Mutating a nanobody against a secreted peptidase from Kutzneria sp.

Target peptidase (possibly one domain of it): MTAGRDYDRTWNQGVYEAAFAPAGSPPQYSSVRKDDMINIHTPGYADGVAGGWGYGATTKSSHITLYRDGQLVSERSNLFDCLFSDQPAQEATYEAVVDLQQDDTIMPLSSRTSIAWTFRSPHVDGIHPLPLMIVKINPELDSMDTAKANRPLVLPVRIERNPDSGPSEATRVTLDSSYDDGATWHRMPVLKVGDTWYAVTTNATSDGFASLRATAKDRAGNQVEQTFIHAYRVKA

Starting nanobody: QVQLQESGGGLVQAGGSLRLSCAASGNTLNIDVYGWYRQAPGKEREFVAGILPGVKNYADSVKGRFTISRDNAKNTVYLQMNSLKPEDTAVYYCAAIDTVNATLYWGQGTQVTVSS

Predicted structure:
């Protein structure tokens, strides 16, 4: 009874977004707990992962920060080595925060992006994917990633789970928009229909950019928050 | 201002049928997305069925038993519930998105009780 073809009428990828490595990828390219090590894979432009983070020659700054039970564990300014060794065996709540800033003279869209994951992780024997989620936002935009000013826009949202990370279902999704580069945010109404959440907004009246902030929470309490500064253009 | 009014709930024996209606009223209606949701006592509200142009969606737990439909002339969406089970007992809510005004509306809910 599900017919997805008509509500998937967008011609573009939509908002630039991260993606998880495919199931079966080597651990060094995956977000996993391996024994008492945590690897967070933050793919960039150069690694070929579809929809990945824009890490590369245009990157002005990049950071990953790991917190354990609210305390700073480690901070890295180089995303090539996101392996966090010697984590305590006792289950703890972790927060991993990735921030990227691009040279916006080269990449005017998604010029600043972030993703923050909150999850629980104990010792495991071997390799176990972390219970991470990515919010996929796919508004209907033209070929220049532009939506019409002062008009309604529907934003279909789906949740991608880290492959093989367990069956927990996303139960809450929020989406906010900003037309002042994240200085102020406006909560969109969101309605779940099947496995897609539909957010709706009226774009700003003047030319510029829309920024998006999304959250998701699953039944197990894992969370993600994503921010995309200059997610798409708004033009009359 | 848009209002959603559910009707058609009640008490029914297991195996029976009910038809829920959700009538939208108000100025300048342009509703593209409707959904039915339910909440049993002590549980989270869950998706049951949704309808948008050319698309119908159902929760796995109701596929084959429930049918969503709409009458655009009446701004009304229906949920035909067949082969009802005690597990279907819940308050059923209608929700709608007015895509022109970028607004989400919820009904007040209607009780469905399925007895053995």
């Amino acid at each position: 009874m599900t017919a997805g073809r008509d509500y998937d009428r967008t011609w573009n990828q939509g908002v630039y977004e991260a993606a998880f490595a495919p199931a079966g990828s080597p651990p060094q390219y995956s977000s996993v707990r391996k024994d008492d090590m945590i690897n967070i894979h933050t793919p960039g432009y150069a690694d070929g992962v579809a929809g990945g983070w824009g890490y590369g020659a245009t990157t002005k700054s990049s950071h990953i920060t790991l917190y354990r039970d609210g305390q700073l564990v480690s901070e890295r300014s180089n995303l090539f080595d996101c392996l966090f060794s010697d984590q305590p065996a006792q289950e703890a709540t972790y927060e991993a925060v990735v921030d990227l800033q691009q040279d916006d003279t080269i990449m005017p869209l998604s010029s600043r992006t972030s993703i923050a994951w909150t999850f629980r992780s104990p010792h495991v024997d071997g390799i176990h994917p972390l219970p991470l989620m990515i919010v996929k936002i796919n508004p209907e935009l033209d070929s220049m990633d532009t939506a019409k000013a002062n008009r309604p826009l529907v934003l279909p949202v789906r949740i991608e789970r880290n492959p093989d990370s367990g069956p927990s279902e996303a139960t809450r999704v929020t989406l906010d928009s900003s037309y002042d580069d994240g200085a102020t945010w406006h909560r969109m109404p969101v309605l779940k229909v099947g496995d897609t959440w539909y957010a709706v907004t009226t774009n700003a009246t003047s030319d510029g950019f829309a920024s998006l902030r999304a959250t998701a929470k699953d039944r197990a309490g894992n969370q993600v928050e994503q921010t995309f500064i200059h997610a798409y253009r708004v033009k009359a | 201002q848009v209002q959603l009014q559910e009707s058609g709930g009640g008490l029914v024996q297991a195996g029976g049928s009910l038809r829920l209606s959700c009538a939208a009223s108000g100025n300048t209606l342009n509703i593209d997305v409707y959904g039915w949701y339910r909440q049993a006592p002590g549980k989270e509200r869950e998706f049951v069925a949704g309808i948008l142009p050319g698309v119908k969606n159902y929760a796995d737990s109701v596929k084959g038993r429930f049918t969503i439909s709409r009458d655009n002339a009446k701004n009304t969406v229906y949920l035909q519930m067949n082969s009802l089970k005690p597990e279907d007992t819940a308050v059923y809510y209608c929700a709608a998105i007015d895509t022109v005004n970028a607004t989400l509306y919820w009904g007040q809910g209607t009780q469905v009780t399925v007895s053995s």

The site is a largely hydrophobic patch of beta strands around target Leu191, Tyr198 and Val200. The nanobody meets it with CDR2, CDR3 and framework residues Tyr37, Phe47 and Trp106. Numbering is sequential along each chain and follows no antibody scheme. All structures and effects on binding described here are computed, not measured.

1. Is Y58A, in the nanobody's CDR2, a gain or a loss for binding? Result: A large predicted loss against the starting design. Tyr58 makes no consistent contact with the target, yet the alanine variant cannot be placed reliably. Contacts do not explain this, though the ring may support the nanobody's own structure.

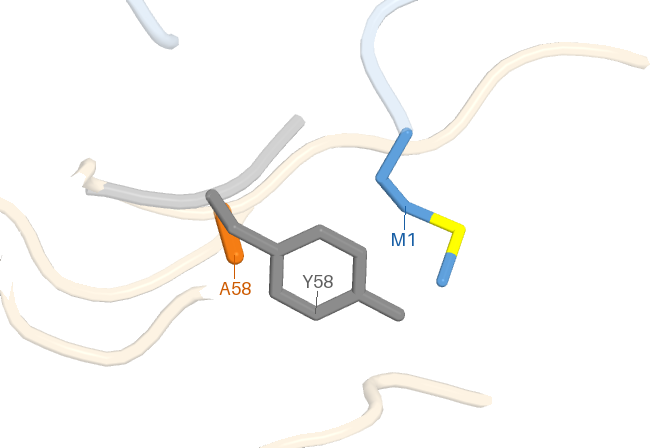
Y58A overlaid on the earlier pose, with the old side chain gray, the new one orange and target Met1 blue. These views use one predicted model apiece and draw its polar contacts as dashes; only those that persist from model to model count as bonds in the text.

2. Suppose Y58H is present. Does the nanobody become a poorer binder? Result: Yes, it is predicted to be poorer. Histidine, like tyrosine, stays off the target. Among shifts elsewhere, binder Leu52 leaves target Tyr198 and binder Asp60 approaches the like-charged target Glu169. The loss is milder than with alanine, so another ring may partly replace tyrosine.

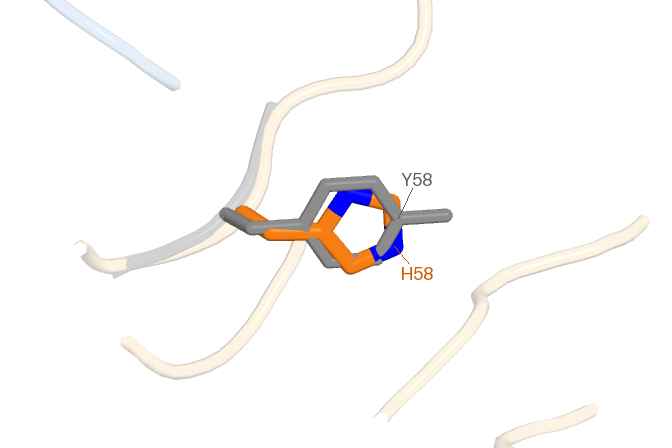
Y58H, with the old binder overlaid on the new pose and no target residue near enough to draw.

3. How does A102Q, in CDR3, change affinity? Result: It is expected to lower it. Ala102 rests against target Val200 and Thr201. Glutamine keeps both, reaches target Pro189 and hydrogen-bonds to Thr201 and Thr202, but binder Thr99 and Leu104 lose target Val154 and Pro189, respectively. The new bonds may not repay the lost packing and the cost of stripping water from an amide.

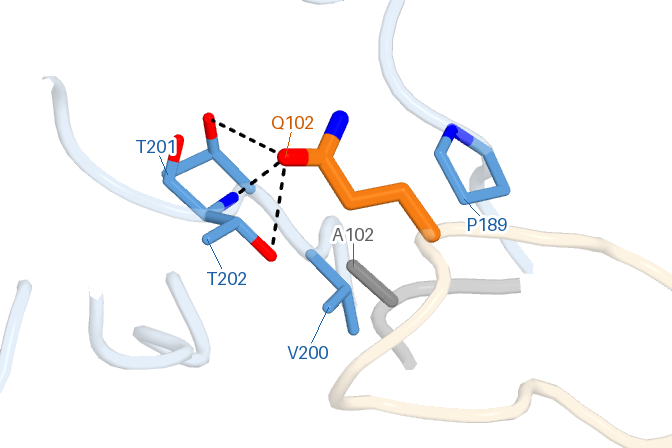
A102Q with target Pro189, Val200, Thr201 and Thr202.

4. Would you call A95R a gain or a loss? Result: A large computed loss. Ala95, at the base of CDR3, sits against target Leu191, as do binder Tyr37 and Trp106. With arginine, no dependable complex emerges. A long, charged side chain probably cannot fit this hydrophobic cluster.

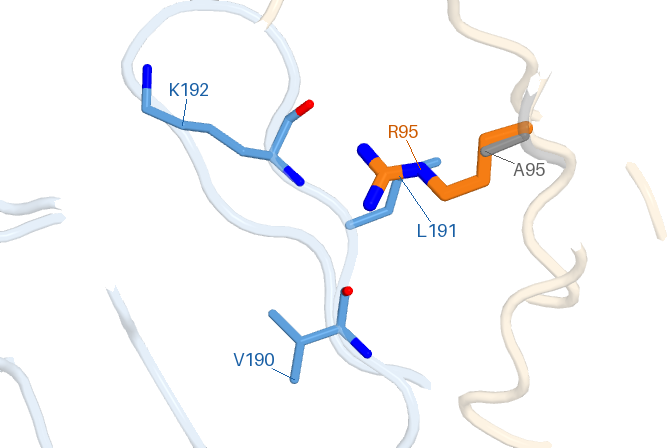
A95R overlaid on the earlier pose, with target Val190, Leu191 and Lys192.

5. Suppose the nanobody carries G50Y. Does binding weaken? Result: Yes, predicted binding is far weaker. Gly50 in CDR2 only grazes target Val193, and tyrosine leaves the binding arrangement uncertain. Having no side chain here may be what lets the target come close.

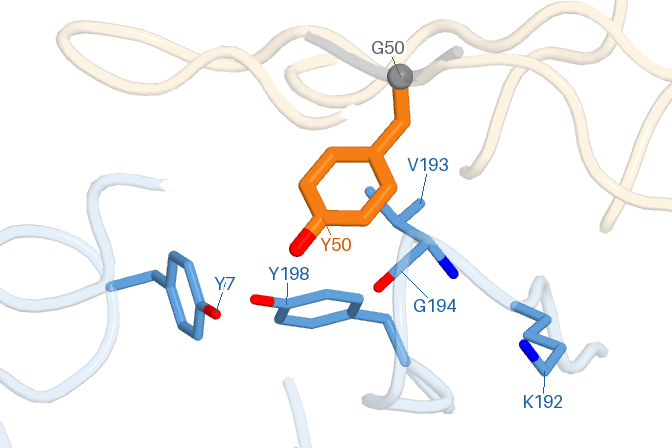
G50Y overlaid on the earlier pose, with target Tyr7, Lys192, Val193, Gly194 and Tyr198.

6. What does L52V, in CDR2, do to affinity? Result: It raises predicted affinity, and this variant becomes the best design so far. Both side chains lie against target Tyr198. With valine, binder Val33 also meets that ring, binder Ile97 reaches target Pro189, and binder Glu44 forms a salt bridge with target Arg219, although some other CDR3 contacts go. The shorter side chain may let the surfaces settle together more comfortably.

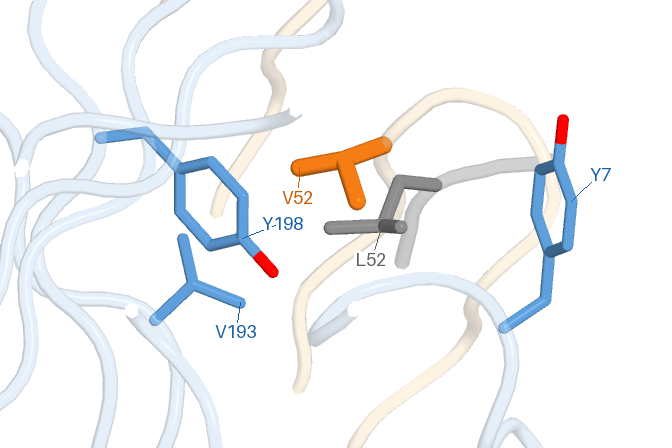
L52V with target Tyr7, Val193 and Tyr198.

7. Is adding I97L, in CDR3, a gain or a loss? Result: A predicted gain, so it joins L52V in the best design so far. Ile97 touches target Pro189, Val190, Leu191 and Val200, and leucine trades Val190 for Tyr198. Binder Phe47 and Asn57 gain contacts along target residues 192 to 194, while the Glu44 salt bridge and the Val33 contact disappear. Since the two side chains are the same size, the benefit probably comes from shape, with leucine branching farther from the backbone.

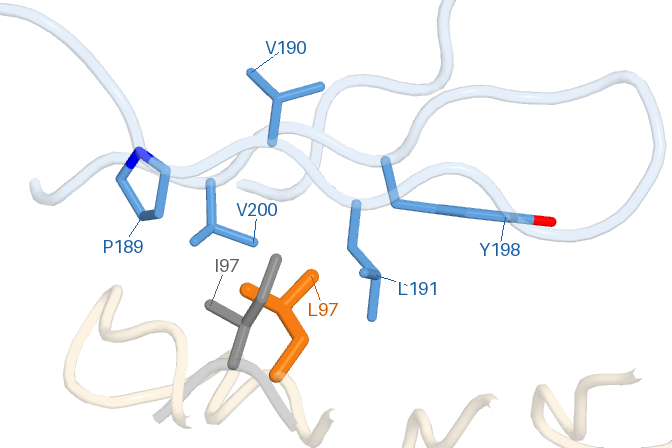
I97L with target Pro189, Val190, Leu191, Tyr198 and Val200.

8. Suppose T99I is added. Is the binder poorer? Result: No, it is predicted to be about as good as the best design so far, which stays unchanged. Threonine and isoleucine at this CDR3 position both contact target Val154 and Val200, suggesting that the hydroxyl matters little.

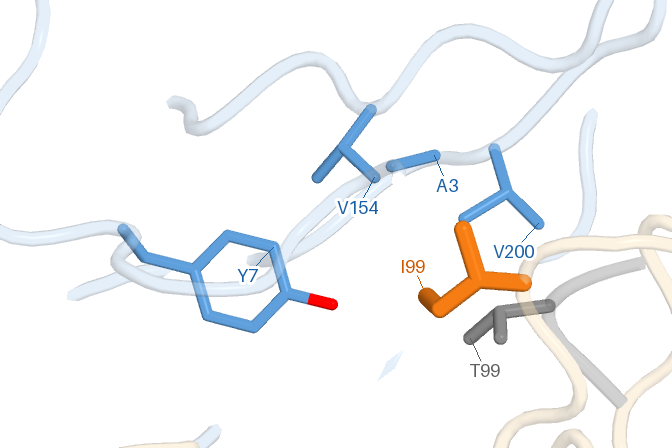
T99I with target Ala3, Tyr7, Val154 and Val200.

9. How does P53Y affect affinity? Result: Modelled affinity stays about the same, and the mutation is not kept. Pro53 in CDR2 has no lasting target contact, and tyrosine merely brushes target Val154. The position seems too peripheral for a ring to help.

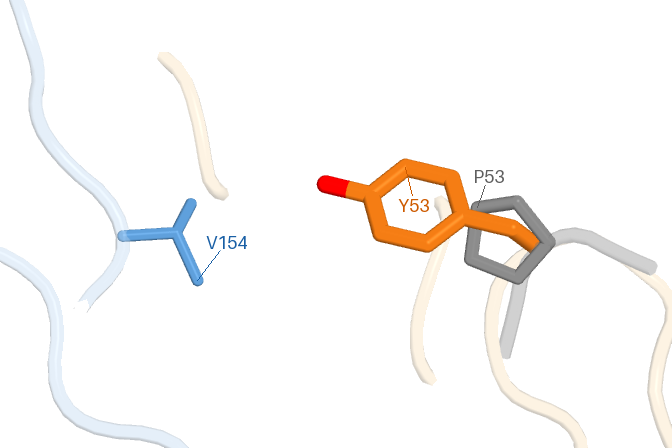
P53Y with target Val154.

10. Does T99W count as a gain or a loss? Result: Neither; the prediction is a wash, and Thr99 stays. Tryptophan keeps threonine's contacts with target Val154 and Val200 and adds Tyr198. There appears to be room for bulk here, but little reward for it.

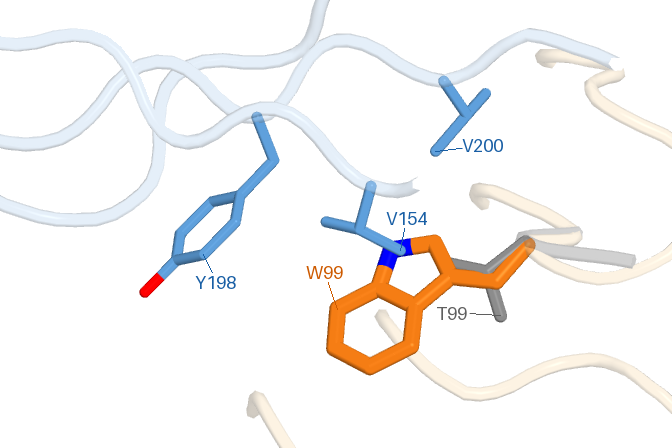
T99W with target Val154, Tyr198 and Val200.

11. Suppose V100N is introduced in CDR3. Does binding suffer? Result: No, computed binding is much as before, and Val100 stays. Valine skims target Pro152 and Thr202, and asparagine only Pro152. The side chain is probably exposed enough to be polar or nonpolar. The salt bridge from binder Glu44 to target Arg219 returns amid other shifts, without net benefit.

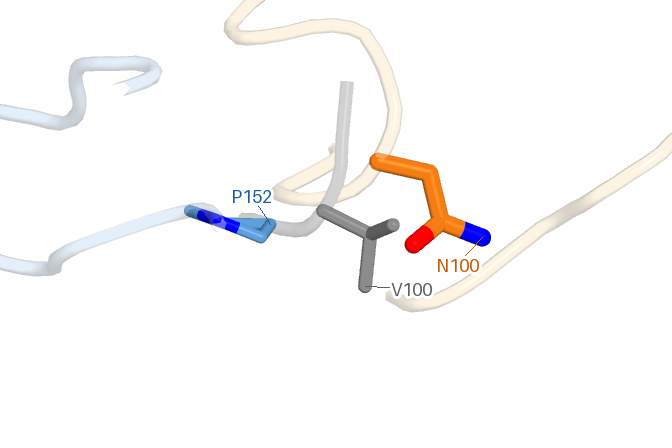
V100N with target Pro152.

12. How does A95F change affinity? Result: It is predicted to lower it sharply. Alanine's contact with target Leu191 gives way to a complex that cannot be modelled with confidence. Since hydrophobic phenylalanine fails as arginine does, size is the likely problem.

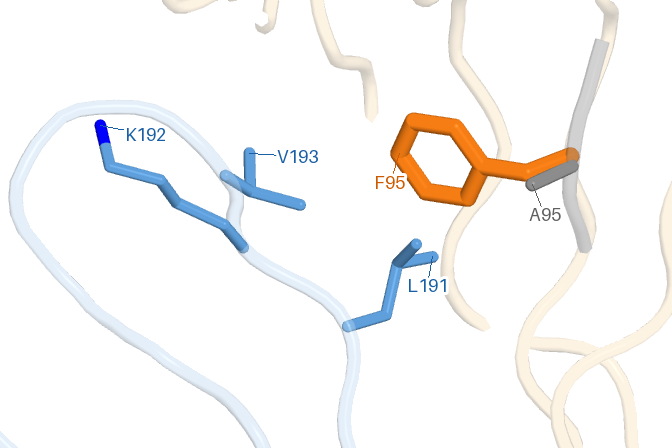
A95F overlaid on the earlier pose, with target Leu191, Lys192 and Val193.

13. Is L97V a gain or a loss for binding? Result: A large predicted loss. Valine holds on to target Leu191 and Val200 but loses leucine's contacts with Pro189 and Tyr198. It seems too short to span the patch, so the same substitution that helps at binder position 52 hurts here.

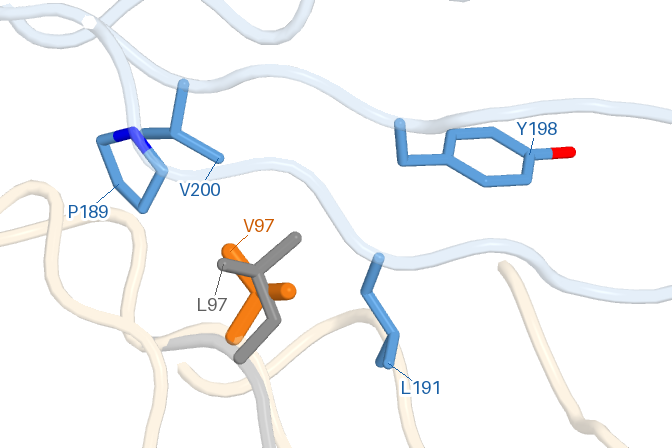
L97V with target Pro189, Leu191, Tyr198 and Val200.

14. Suppose G50E is present. Is the nanobody a poorer binder? Result: Yes, it is expected to be far poorer. Glycine lightly touches target Val193, whereas glutamate yields no trustworthy placement. Burying a charge may add to the cost, but the similar result with tyrosine points to lack of room.

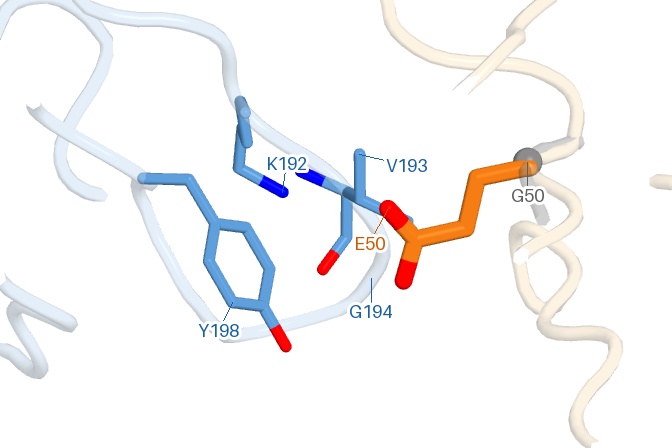
G50E overlaid on the earlier pose, with target Lys192, Val193, Gly194 and Tyr198.

15. What does I51F, in CDR2, do to affinity? Result: Predicted affinity is about unchanged, and Ile51 stays. Either side chain makes only glancing contact with target Val193, which may explain the indifference. A new hydrogen bond from binder Glu44 to target Thr171 brings no evident advantage.

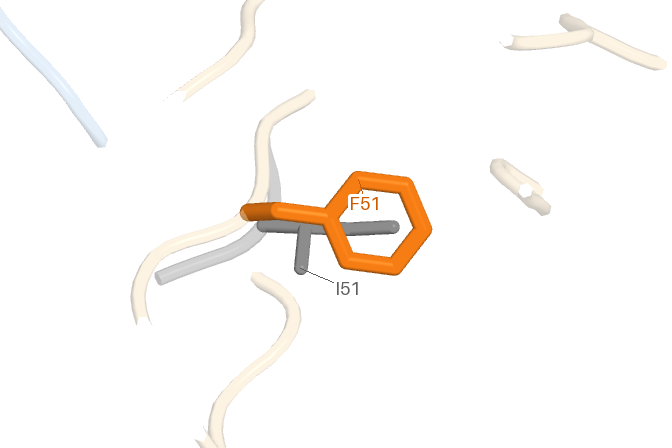
I51F, with no target residue near enough to draw.

The best design overall is L52V+I97L, which forms a confidently modelled complex and is predicted to bind far better than the start: QVQLQESGGGLVQAGGSLRLSCAASGNTLNIDVYGWYRQAPGKEREFVAGIVPGVKNYADSVKGRFTISRDNAKNTVYLQMNSLKPEDTAVYYCAALDTVNATLYWGQGTQVTVSS

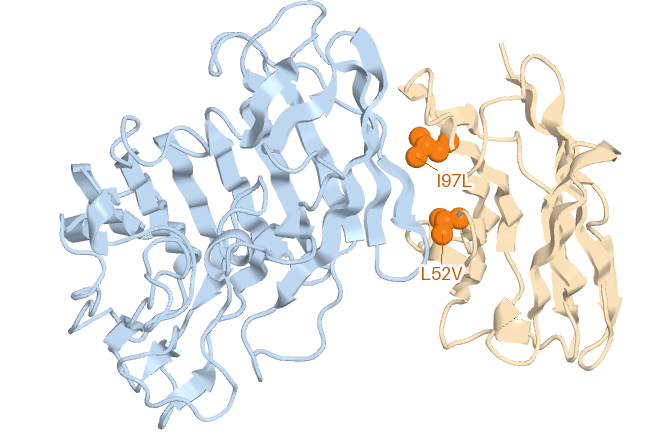
The final complex, with the target pale blue, the binder pale orange and the L52V+I97L side chains as orange spheres.

What does this target want from a binder? The predictions favor closely fitted hydrophobic side chains. Binder Tyr37, Ala95, Leu97, Leu104 and Trp106 surround target Leu191, with Tyr37 also hydrogen-bonding to the backbone of target Lys192. Binder Phe47 and Asn57 cover target Val193 and Gly194. Of the residues tried, leucine does best at position 97, spanning target Pro189 to Tyr198, and compact valine at 52, against target Val193 and Tyr198.

The predictions also favor keeping binder Gly50 and Ala95 small and retaining Tyr58 despite its lack of steady target contact. They argue against shortening Leu97 or replacing Ala102 with glutamine, even though that adds hydrogen bonds. Binder positions 51, 53, 99 and 100 tolerate the mutations tried but gain nothing from them.